# Reading a nanobody interface on a Robiginitomaculum antarcticum endonuclease domain

The starting design was a 113-residue nanobody, modelled with its CDR3 loop along a strand of the target and its CDR1 and CDR2 loops reaching a neighbouring helix. The target was an endonuclease domain-containing protein from Robiginitomaculum antarcticum, possibly just one domain of it. All structures here were computed, so every effect on binding is a prediction rather than a measurement.

Target sequence: MDRVSFARQLRKSQSDAETIFWQKIRSRRFCRLKFKRQVPIDKYIADFVCEHEKLIIELDGHQHNENIAYDDARTEIMQRYDYRIWRIRNEDIYDDVDQVLYDMKQFLGQK

Starting nanobody: QVQLVESGGGLVQPGRSLRLSCAASGYDLSGFERAWYRQAPGKQRELVASIKRDGTTNYADSVKGRFTISRDNGKNTVYLQMNSLKPEDTAVYYCNVYPPDYWGQGTQVTVSS

The two are predicted to dock like this:
């Protein structure tokens, strides 16, 4: 697979995962929490935010650390504003989004 | 918040062994995937080993047969047994929990004569 075709496939996979995940959490469907999409925080745009829980959810197609330096800087800024960050692999959304939601519920319950 | 503390790193001669530990506090991680990553100078961080909640393990090809990941859920701890160490294993080793994808501060492993 050439580099251009691989990049297109990654962008499609990210968009599909975001759509699947959004359908599960929109309209207070998850724990009656209100989530917003594509929320600007300082210089960054977060994929999903629940302000009540100060929770940022980022969907990530990478299993490897190719963009760690950028991700670390983004994470530092988001932590400066007192947000918790939950990163979710796209493949886990495709494999079992209900397990992802269950894990999220357990995480929120341990605060 | 979850805290992950690595220990067990150090300077060792080639062919020797080290055992890394990563103790977690803040909440029980027995239901989550645990992993070890490493980052050598000038290189990207790479997965070394992972262990899923059901006990399934995965290893980088470069460490298969030499490294073993294990966990002790009673101690909220994950281990990396590193045998037959080589100079190319020199790196900072980080433990990880997924989800939510949190990292420890890292422990240096240096393999040199």
């Amino acid at each position: 697979m050439d580099r251009v075709s691989f990049a297109r496939q990654l962008r499609k996979s990210q968009s599909d995962a975001e759509t699947i995940f959004w359908q599960k959490i929109r309209s207070r469907r998850f724990c009656r929490l209100k989530f917003k999409r594509q929320v600007p925080i300082d210089k960054y745009i977060a994929d999903f935010v629940c302000e009540h829980e100060k929770l940022i959810i980022e969907l990530d197609g990478h299993q490897h650390n190719e963009n760690i330096a950028y991700d670390d800087a983004r994470t530092e800024i988001m932590q400066r504003y007192d947000y918790r960050i939950w990163r979710i692999r796209n493949e886990d959304i495709y494999d079992d989004v209900d397990q992802v939601l269950y894990d999220m519920k357990q995480f929120l319950g341990q605060k | 918040q979850v805290q992950l503390v690595e220990s067990g790193g150090g300077l060792v001669q080639p062919g020797r062994s080290l055992r890394l530990s990563c103790a977690a506090s803040g909440y029980d991680l027995s239901g989550f995937e645990r992993a070890w990553y490493r980052q050598a100078p000038g290189k990207q961080r790479e997965l070394v080993a992972s262990i899923k909640r059901d006990g399934t393990t995965n290893y980088a090809d470069s460490v298969k047969g030499r490294f073993t990941i294990s966990r002790d859920n009673g101690k909220n701890t994950v281990y990396l047994q590193m045998n037959s160490l080589k100079p190319e294993d020199t790196a900072v080793y980080y433990c990880n929990v997924y989800p939510p994808d949190y990292w420890g501060q890292g422990t240096q492993v240096t393999v040199s004569s």

Numbering runs sequentially along each chain, with no antibody scheme. In CDR3, Tyr98 lay against target Ile88, Arg89 and Asp92, hydrogen bonding to Asp92 and the Arg89 backbone, while Pro100 rested on target Trp86 and Phe107. Salt bridges joined binder Glu33 to target Arg89 and binder Arg53 to target Asp103. Each candidate was compared with the reference, meaning the best design so far.

## The target strand and the helix beside it

The first candidate had glutamine in place of Tyr27, glutamate in place of Tyr98, valine in place of Pro100 and glutamine in place of Asp101. The predicted verdict was a greatly impaired binder. No reliable pose emerged. Glutamate would have brought negative charge near target Asp92, but no single change could be blamed.

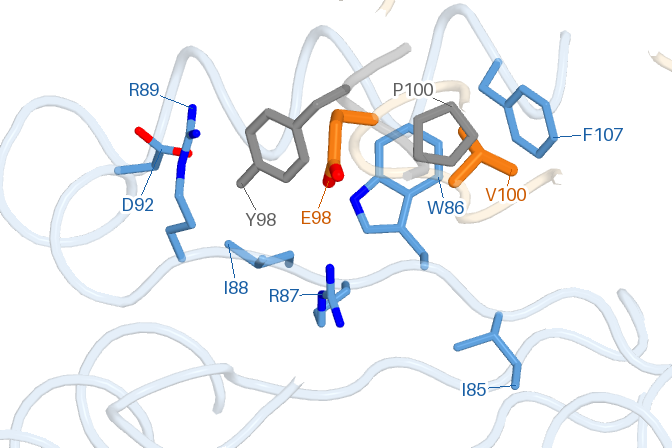
Glutamate in place of Tyr98 and valine in place of Pro100 near target Trp86, Arg89 and Asp92, with old side chains gray, new ones orange and target residues blue. Throughout, dashed lines are the polar contacts of just the one model drawn; only those that persist from model to model count as bonds in the text.

With phenylalanine in place of Arg53, predicted binding fell. The nanobody could not be placed with confidence. Phenylalanine cannot form arginine's salt bridge to target Asp103, which suggested that this charge pair helped hold CDR2 against the helix.

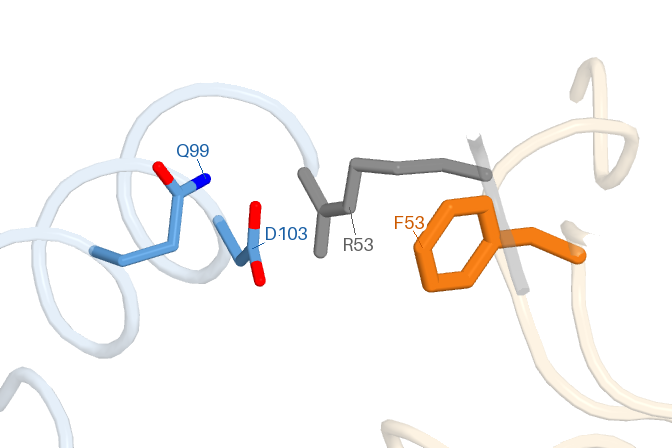
Phenylalanine in place of Arg53, beside target Gln99 and Asp103.

Next came phenylalanine in place of Tyr27, asparagine in place of Asp28 and proline in place of Tyr98, after which expected binding was sharply reduced. The pose was uncertain. Proline lacks the aromatic ring and hydroxyl that Tyr98 presented to the target, and it constrains the backbone, making it a plausible contributor.

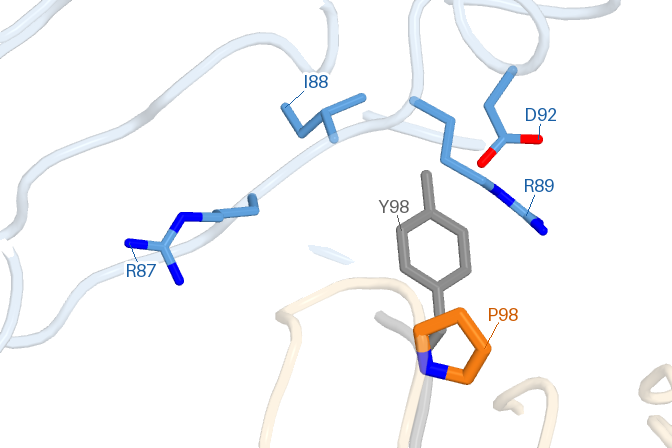
Proline in place of Tyr98, near target Ile88, Arg89 and Asp92.

Another candidate combined tyrosine in place of Arg53, asparagine in place of Tyr98, lysine in place of Pro99 and isoleucine in place of Pro100. The computed verdict was a much poorer binder. It found no dependable orientation, perhaps because the bridge to target Asp103 and the binder's Tyr98 ring were removed together.

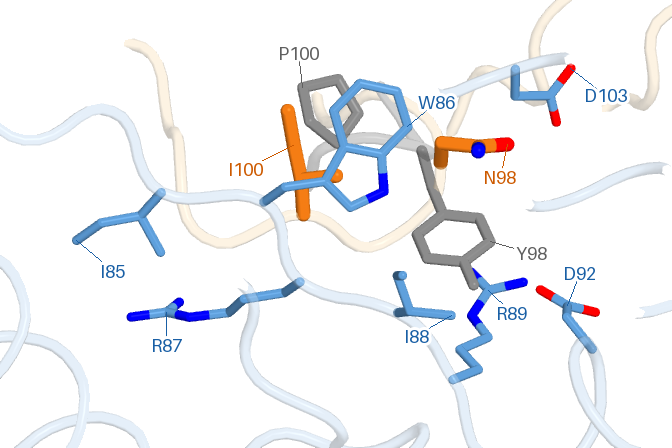
Asparagine in place of Tyr98 and isoleucine in place of Pro100, laid onto the earlier design's pose near target Trp86, Arg89 and Asp92.

With tryptophan in place of Tyr98, glutamine in place of Pro100 and phenylalanine in place of Tyr102, predicted binding fell steeply. There was no trustworthy complex to inspect. Tryptophan is aromatic but cannot reproduce tyrosine's hydroxyl geometry, and polar glutamine may have suited target Trp86 and Phe107 poorly.

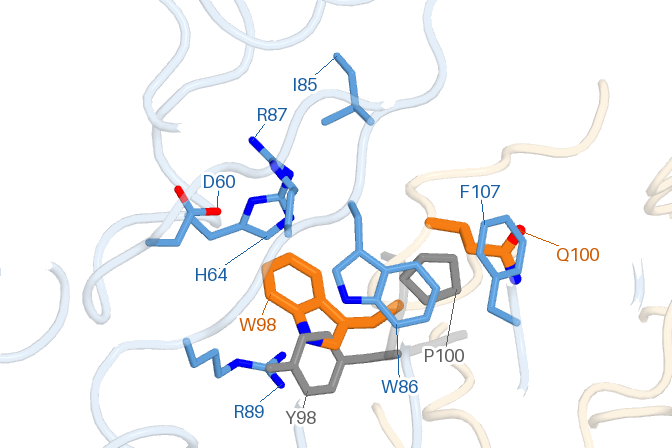
Tryptophan in place of Tyr98 and glutamine in place of Pro100, near target Trp86, Arg89 and Phe107.

Expected binding with valine in place of Pro100, this time alone, improved, and the candidate became the reference. Valine kept the contacts with target Trp86 and Phe107, while the backbone hydrogen bond to target Arg87 passed to binder Pro99, which left target Asp103. In CDR1, Tyr27 gained hydrogen bonds to the backbone of target Gln106 and Phe107, and Phe32 reached target Trp86. Removing proline's constraint may have let the loops settle differently. The first candidate had carried this same valine, so a useful change can be hidden by its companions.

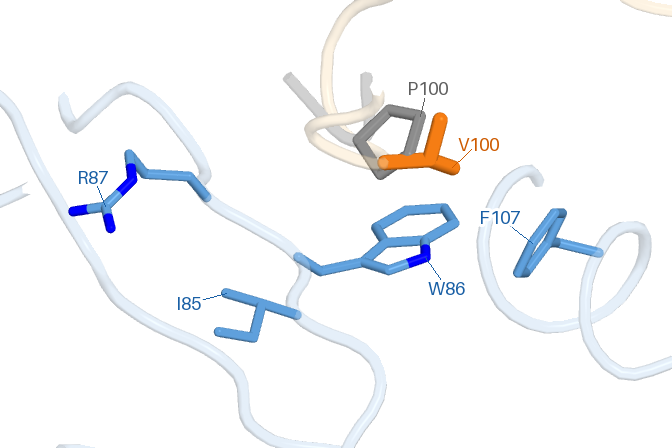
Valine in place of Pro100, beside target Trp86, Arg87 and Phe107.

## Around target Ile85, Trp86 and Phe107

The new reference then received threonine in place of Tyr27, aspartate in place of Pro99 and isoleucine in place of Val100. The prediction was a severely impaired binder. No convincing pose remained. Threonine was probably too short for tyrosine's hydrogen bonds to the helix, and aspartate put a charge where proline had lain on target Trp86.

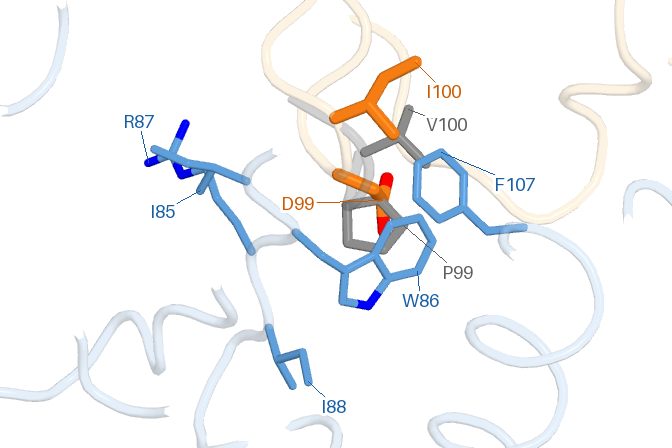
Aspartate in place of Pro99 and isoleucine in place of Val100, near target Trp86, Arg87 and Phe107.

With tryptophan in place of Leu29, glutamate in place of Asn58, and leucine in place of both Val100 and Asp101, predicted binding rose. All four changes were carried forward. Asp101 had formed a salt bridge with target Arg87. Leu101 instead nestled against target Thr75 and Ile85, its backbone hydrogen bonding to target Gln79 and the Ile85 backbone. Leu100 stayed on target Trp86 but left Phe107, which the binder's new Trp29 now touched. Position 58 made no lasting contact before or after.

Elsewhere, binder Tyr27 traded its hydrogen bonds to the helix for one to target Arg84, and the backbone of binder Asp28 bonded to target Gln110. Broader nonpolar contact plausibly outweighed the lost salt bridge, though no change was isolated.

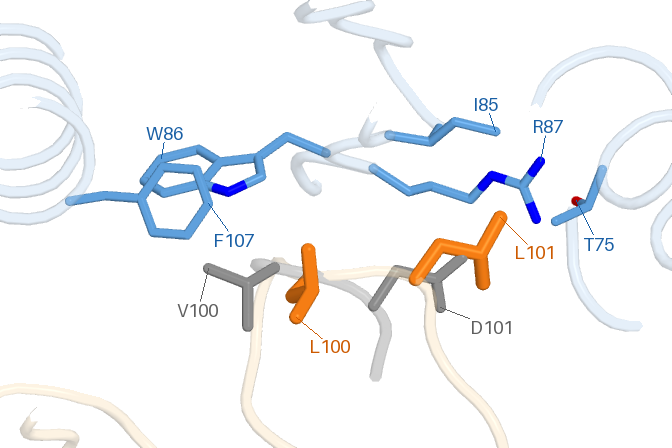
Leucine in place of both Asp101 and Val100, near target Thr75, Ile85 and Trp86.

After tyrosine went in place of Phe32, glycine in place of Asp54 and valine in place of Leu101, modelled binding improved, making this the reference. Tyr32 gave up phenylalanine's contact with target Trp86 but added a hydrogen bond to the backbone of target Asp103. Val101 kept leucine's interactions and also touched target Arg87, and its branched shape generally suits a strand-like backbone. Binder Tyr27 swapped target Arg84 for the Phe107 backbone again. Position 54 had no stable contact either way, so the contacts did not explain any part it played.

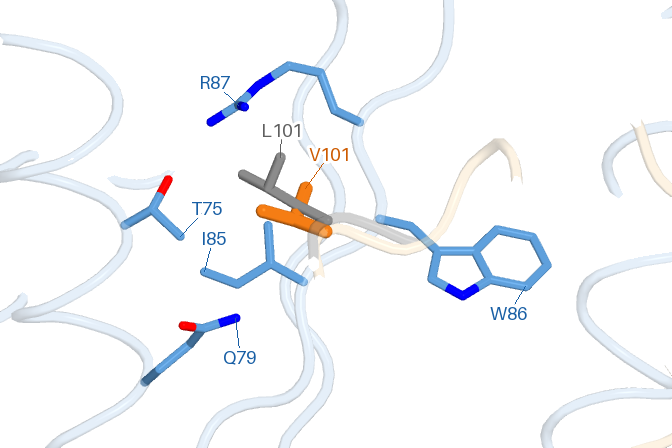
Valine in place of Leu101, among target Thr75, Gln79, Ile85 and Arg87.

## CDR1 on the helix, CDR3 on the strand

The next candidate had only lysine in place of Tyr27. The predicted verdict was an impaired binder. Tyrosine had covered target Gln106, Phe107 and Gln110 and hydrogen bonded to the Phe107 backbone, whereas lysine merely grazed Gln106 and Phe107. A flexible, charged chain seemed a poor substitute for a flat ring, despite some added CDR3 contact.

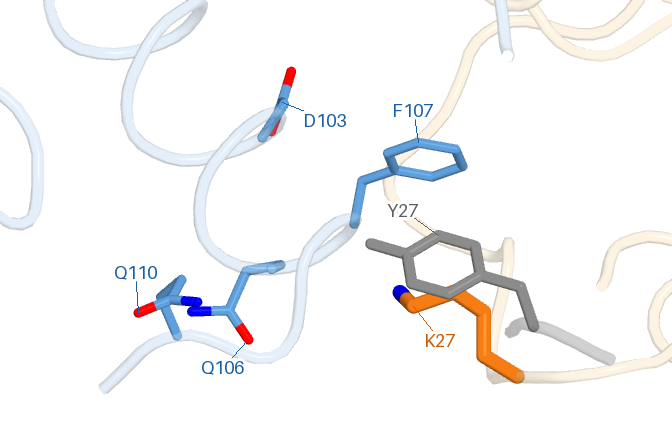
Lysine in place of Tyr27, beside target Gln106, Phe107 and Gln110.

With tyrosine in place of Gly31, phenylalanine in place of Tyr32 and aspartate in place of Val101, predicted binding dropped a long way. Tyr31 found no steady partner, and Phe32 lacked the hydrogen bond to target Asp103. Asp101 restored the salt bridge to target Arg87 and hydrogen bonded to target Thr75, but it also sat near target Asp72. Repulsion there, and the cost of partly burying a charge, may have outweighed the new bonds.

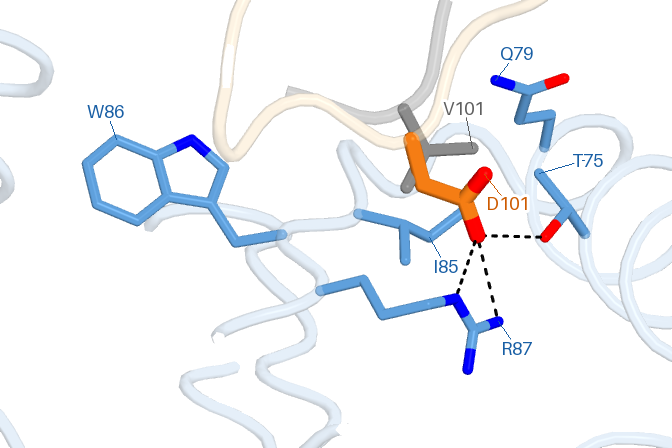
Aspartate in place of Val101, near target Thr75, Ile85 and Arg87.

Expected binding with isoleucine in place of Pro99 was greatly reduced. Isoleucine preserved both the contact with target Trp86 and the backbone hydrogen bond to target Arg87, so local contacts did not explain the loss. The pose shifted, however: binder Tyr32 lost its hydrogen bond to target Asp103, and binder Tyr98 left target Ile88. Proline's rigidity here may have positioned the rest of the interface.

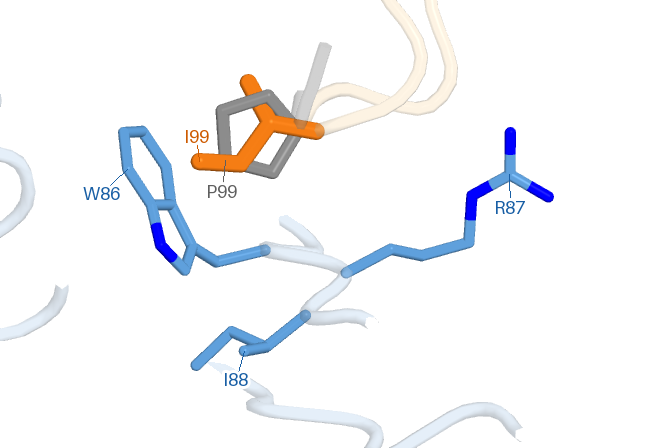
Isoleucine in place of Pro99, beside target Trp86, Arg87 and Ile88.

Another candidate carried phenylalanine in place of Tyr32, arginine in place of Lys52 and aspartate in place of Val101. The computed verdict was a far weaker binder. Arg52 gained a salt bridge to target Asp92 but, like lysine, sat near the positive target Arg89. In a shifted pose, Asp101 paired with target Arg87 and abandoned target Thr75, Gln79 and Ile85. Phe32 lacked tyrosine's hydrogen bond, and binder Tyr98 lost target Asp92. New salt bridges apparently did not make up for what was displaced.

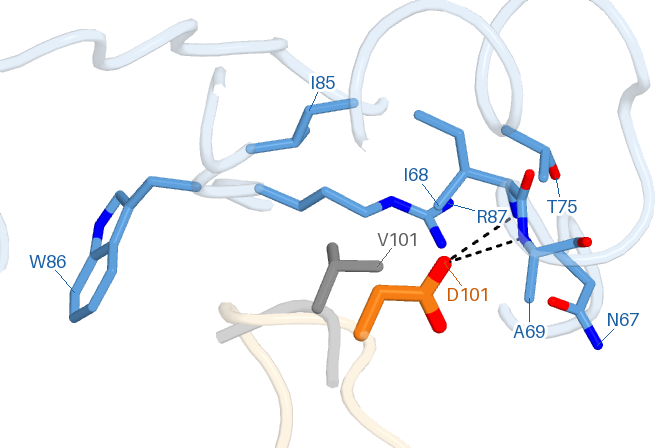
Aspartate in place of Val101, with target Ile68, Thr75, Ile85 and Arg87.

## Across the face from target Asp92 to Asp103

With aspartate in place of Gly26, phenylalanine in place of Tyr27, serine in place of Arg53 and histidine in place of Tyr98, modelled binding fell sharply. Position 26 still only brushed target Gln110. Phe27 kept the ring contacts but lost the hydrogen bond to target Phe107, Ser53 no longer reached target Gln99 or Asp103, and His98 retained only a contact with target Arg89. The polar losses probably added up.

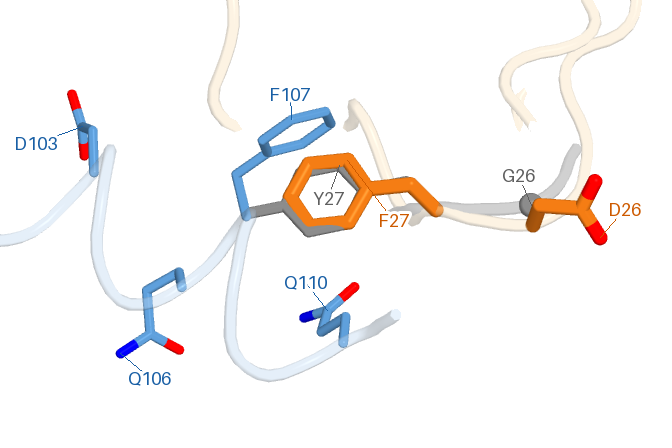
Phenylalanine in place of Tyr27 and aspartate in place of Gly26, near target Gln106, Phe107 and Gln110.

After asparagine went in place of Arg53, valine in place of Pro99 and tryptophan in place of Leu100, expected binding was much reduced. The model gave no reliable placement. Replacing Arg53 or Pro99 alone had already been costly, so this said little about tryptophan at position 100.

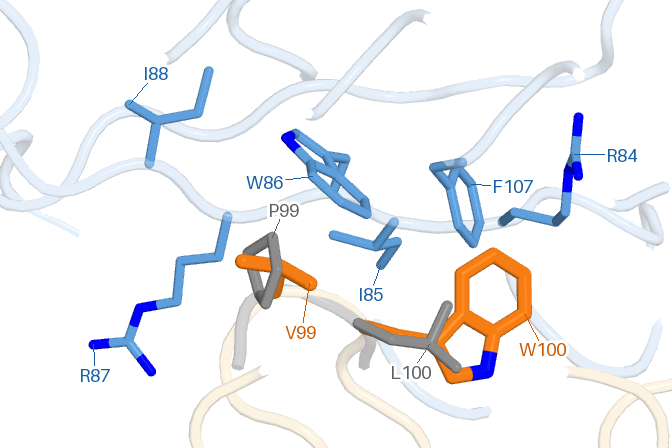
Valine in place of Pro99 and tryptophan in place of Leu100, near target Trp86, Arg87 and Phe107.

Aspartate in place of Tyr98 was then tried alone. The predicted verdict was a greatly impaired binder. No credible pose was found. The change removed the ring that had lain on target Ile88 and Arg89 and probably set a negative charge against target Asp92. It also supported the suspicion that losing Tyr98 had hurt the earlier combinations.

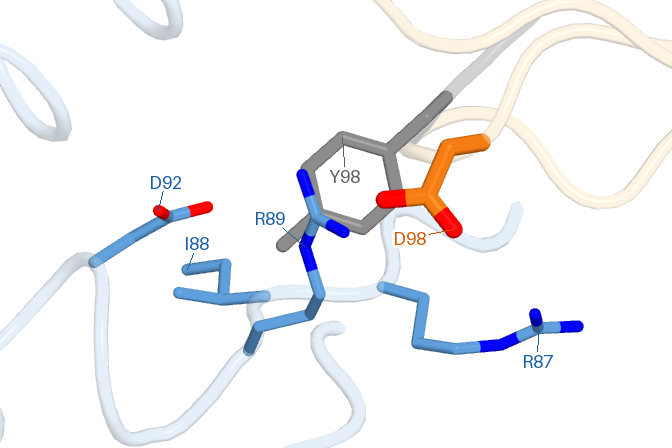
Aspartate in place of Tyr98, beside target Ile88, Arg89 and Asp92.

With glutamate in place of Asp28, leucine in place of Tyr32 and phenylalanine in place of Val101, predicted binding fell heavily. Glu28 gained a backbone hydrogen bond to target Gln110, but Leu32 touched target Asp103 without bonding to it, and binder Trp29 left target Phe107. Phe101 only skimmed target Arg87 and lost valine's other interactions, suggesting that the ring was too bulky for the site.

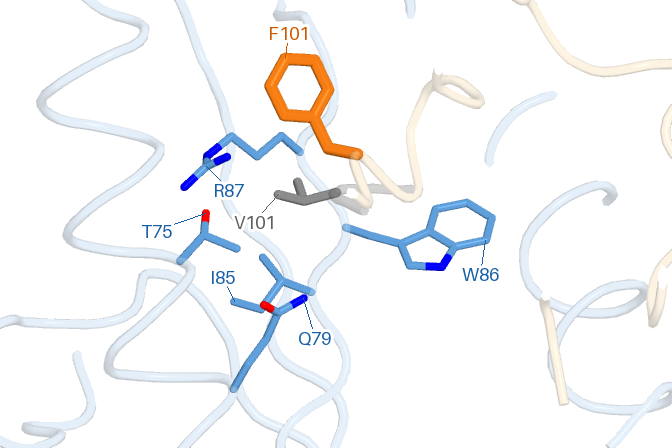
Phenylalanine in place of Val101, near target Thr75, Gln79, Ile85 and Arg87.

## The whole interface

The best design overall was the ninth candidate, predicted to bind far better than the start and modelled with a confident interface. It carried Trp29, Tyr32, Gly54, Glu58, Leu100 and Val101.

Final nanobody: QVQLVESGGGLVQPGRSLRLSCAASGYDWSGYERAWYRQAPGKQRELVASIKRGGTTEYADSVKGRFTISRDNGKNTVYLQMNSLKPEDTAVYYCNVYPLVYWGQGTQVTVSS

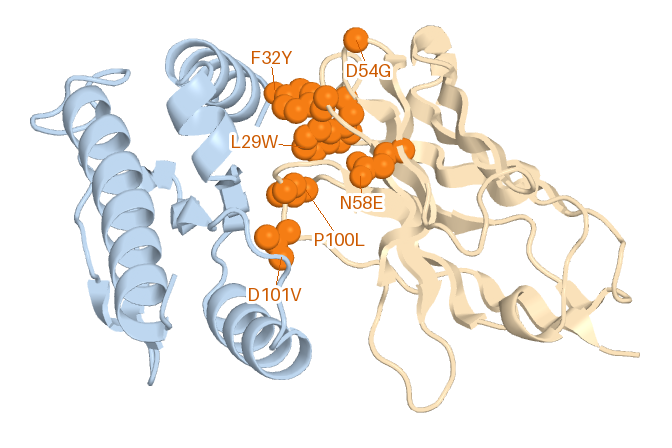
The final complex, with the target pale blue, the binder pale orange and side chains that differ from the start as orange spheres.

Along the target strand, the predictions favored a CDR3 with tyrosine at 98 for target Ile88, Arg89 and Asp92, rigid proline at 99, and valine or leucine at 100 against target Trp86. At 101 they favored a modest aliphatic side chain on target Thr75 and Ile85, with its backbone paired to the strand. Along the helix, they favored tyrosines at binder positions 27 and 32, offering both a ring and a hydrogen bond to the target backbone, and arginine at 53 opposite target Asp103. Tryptophan at 29 may have helped by covering target Phe107, though positions 29, 32 and 101 were only ever changed in combinations.

The predictions argued against replacing the binder's Tyr98, Pro99 or Arg53, and against lysine at 27. Candidates that introduced an acid at 98, 99 or 101, or a bulky ring at 101, also fared badly, and a new salt bridge appeared to be a poor trade when it cost close packing and hydrogen bonds.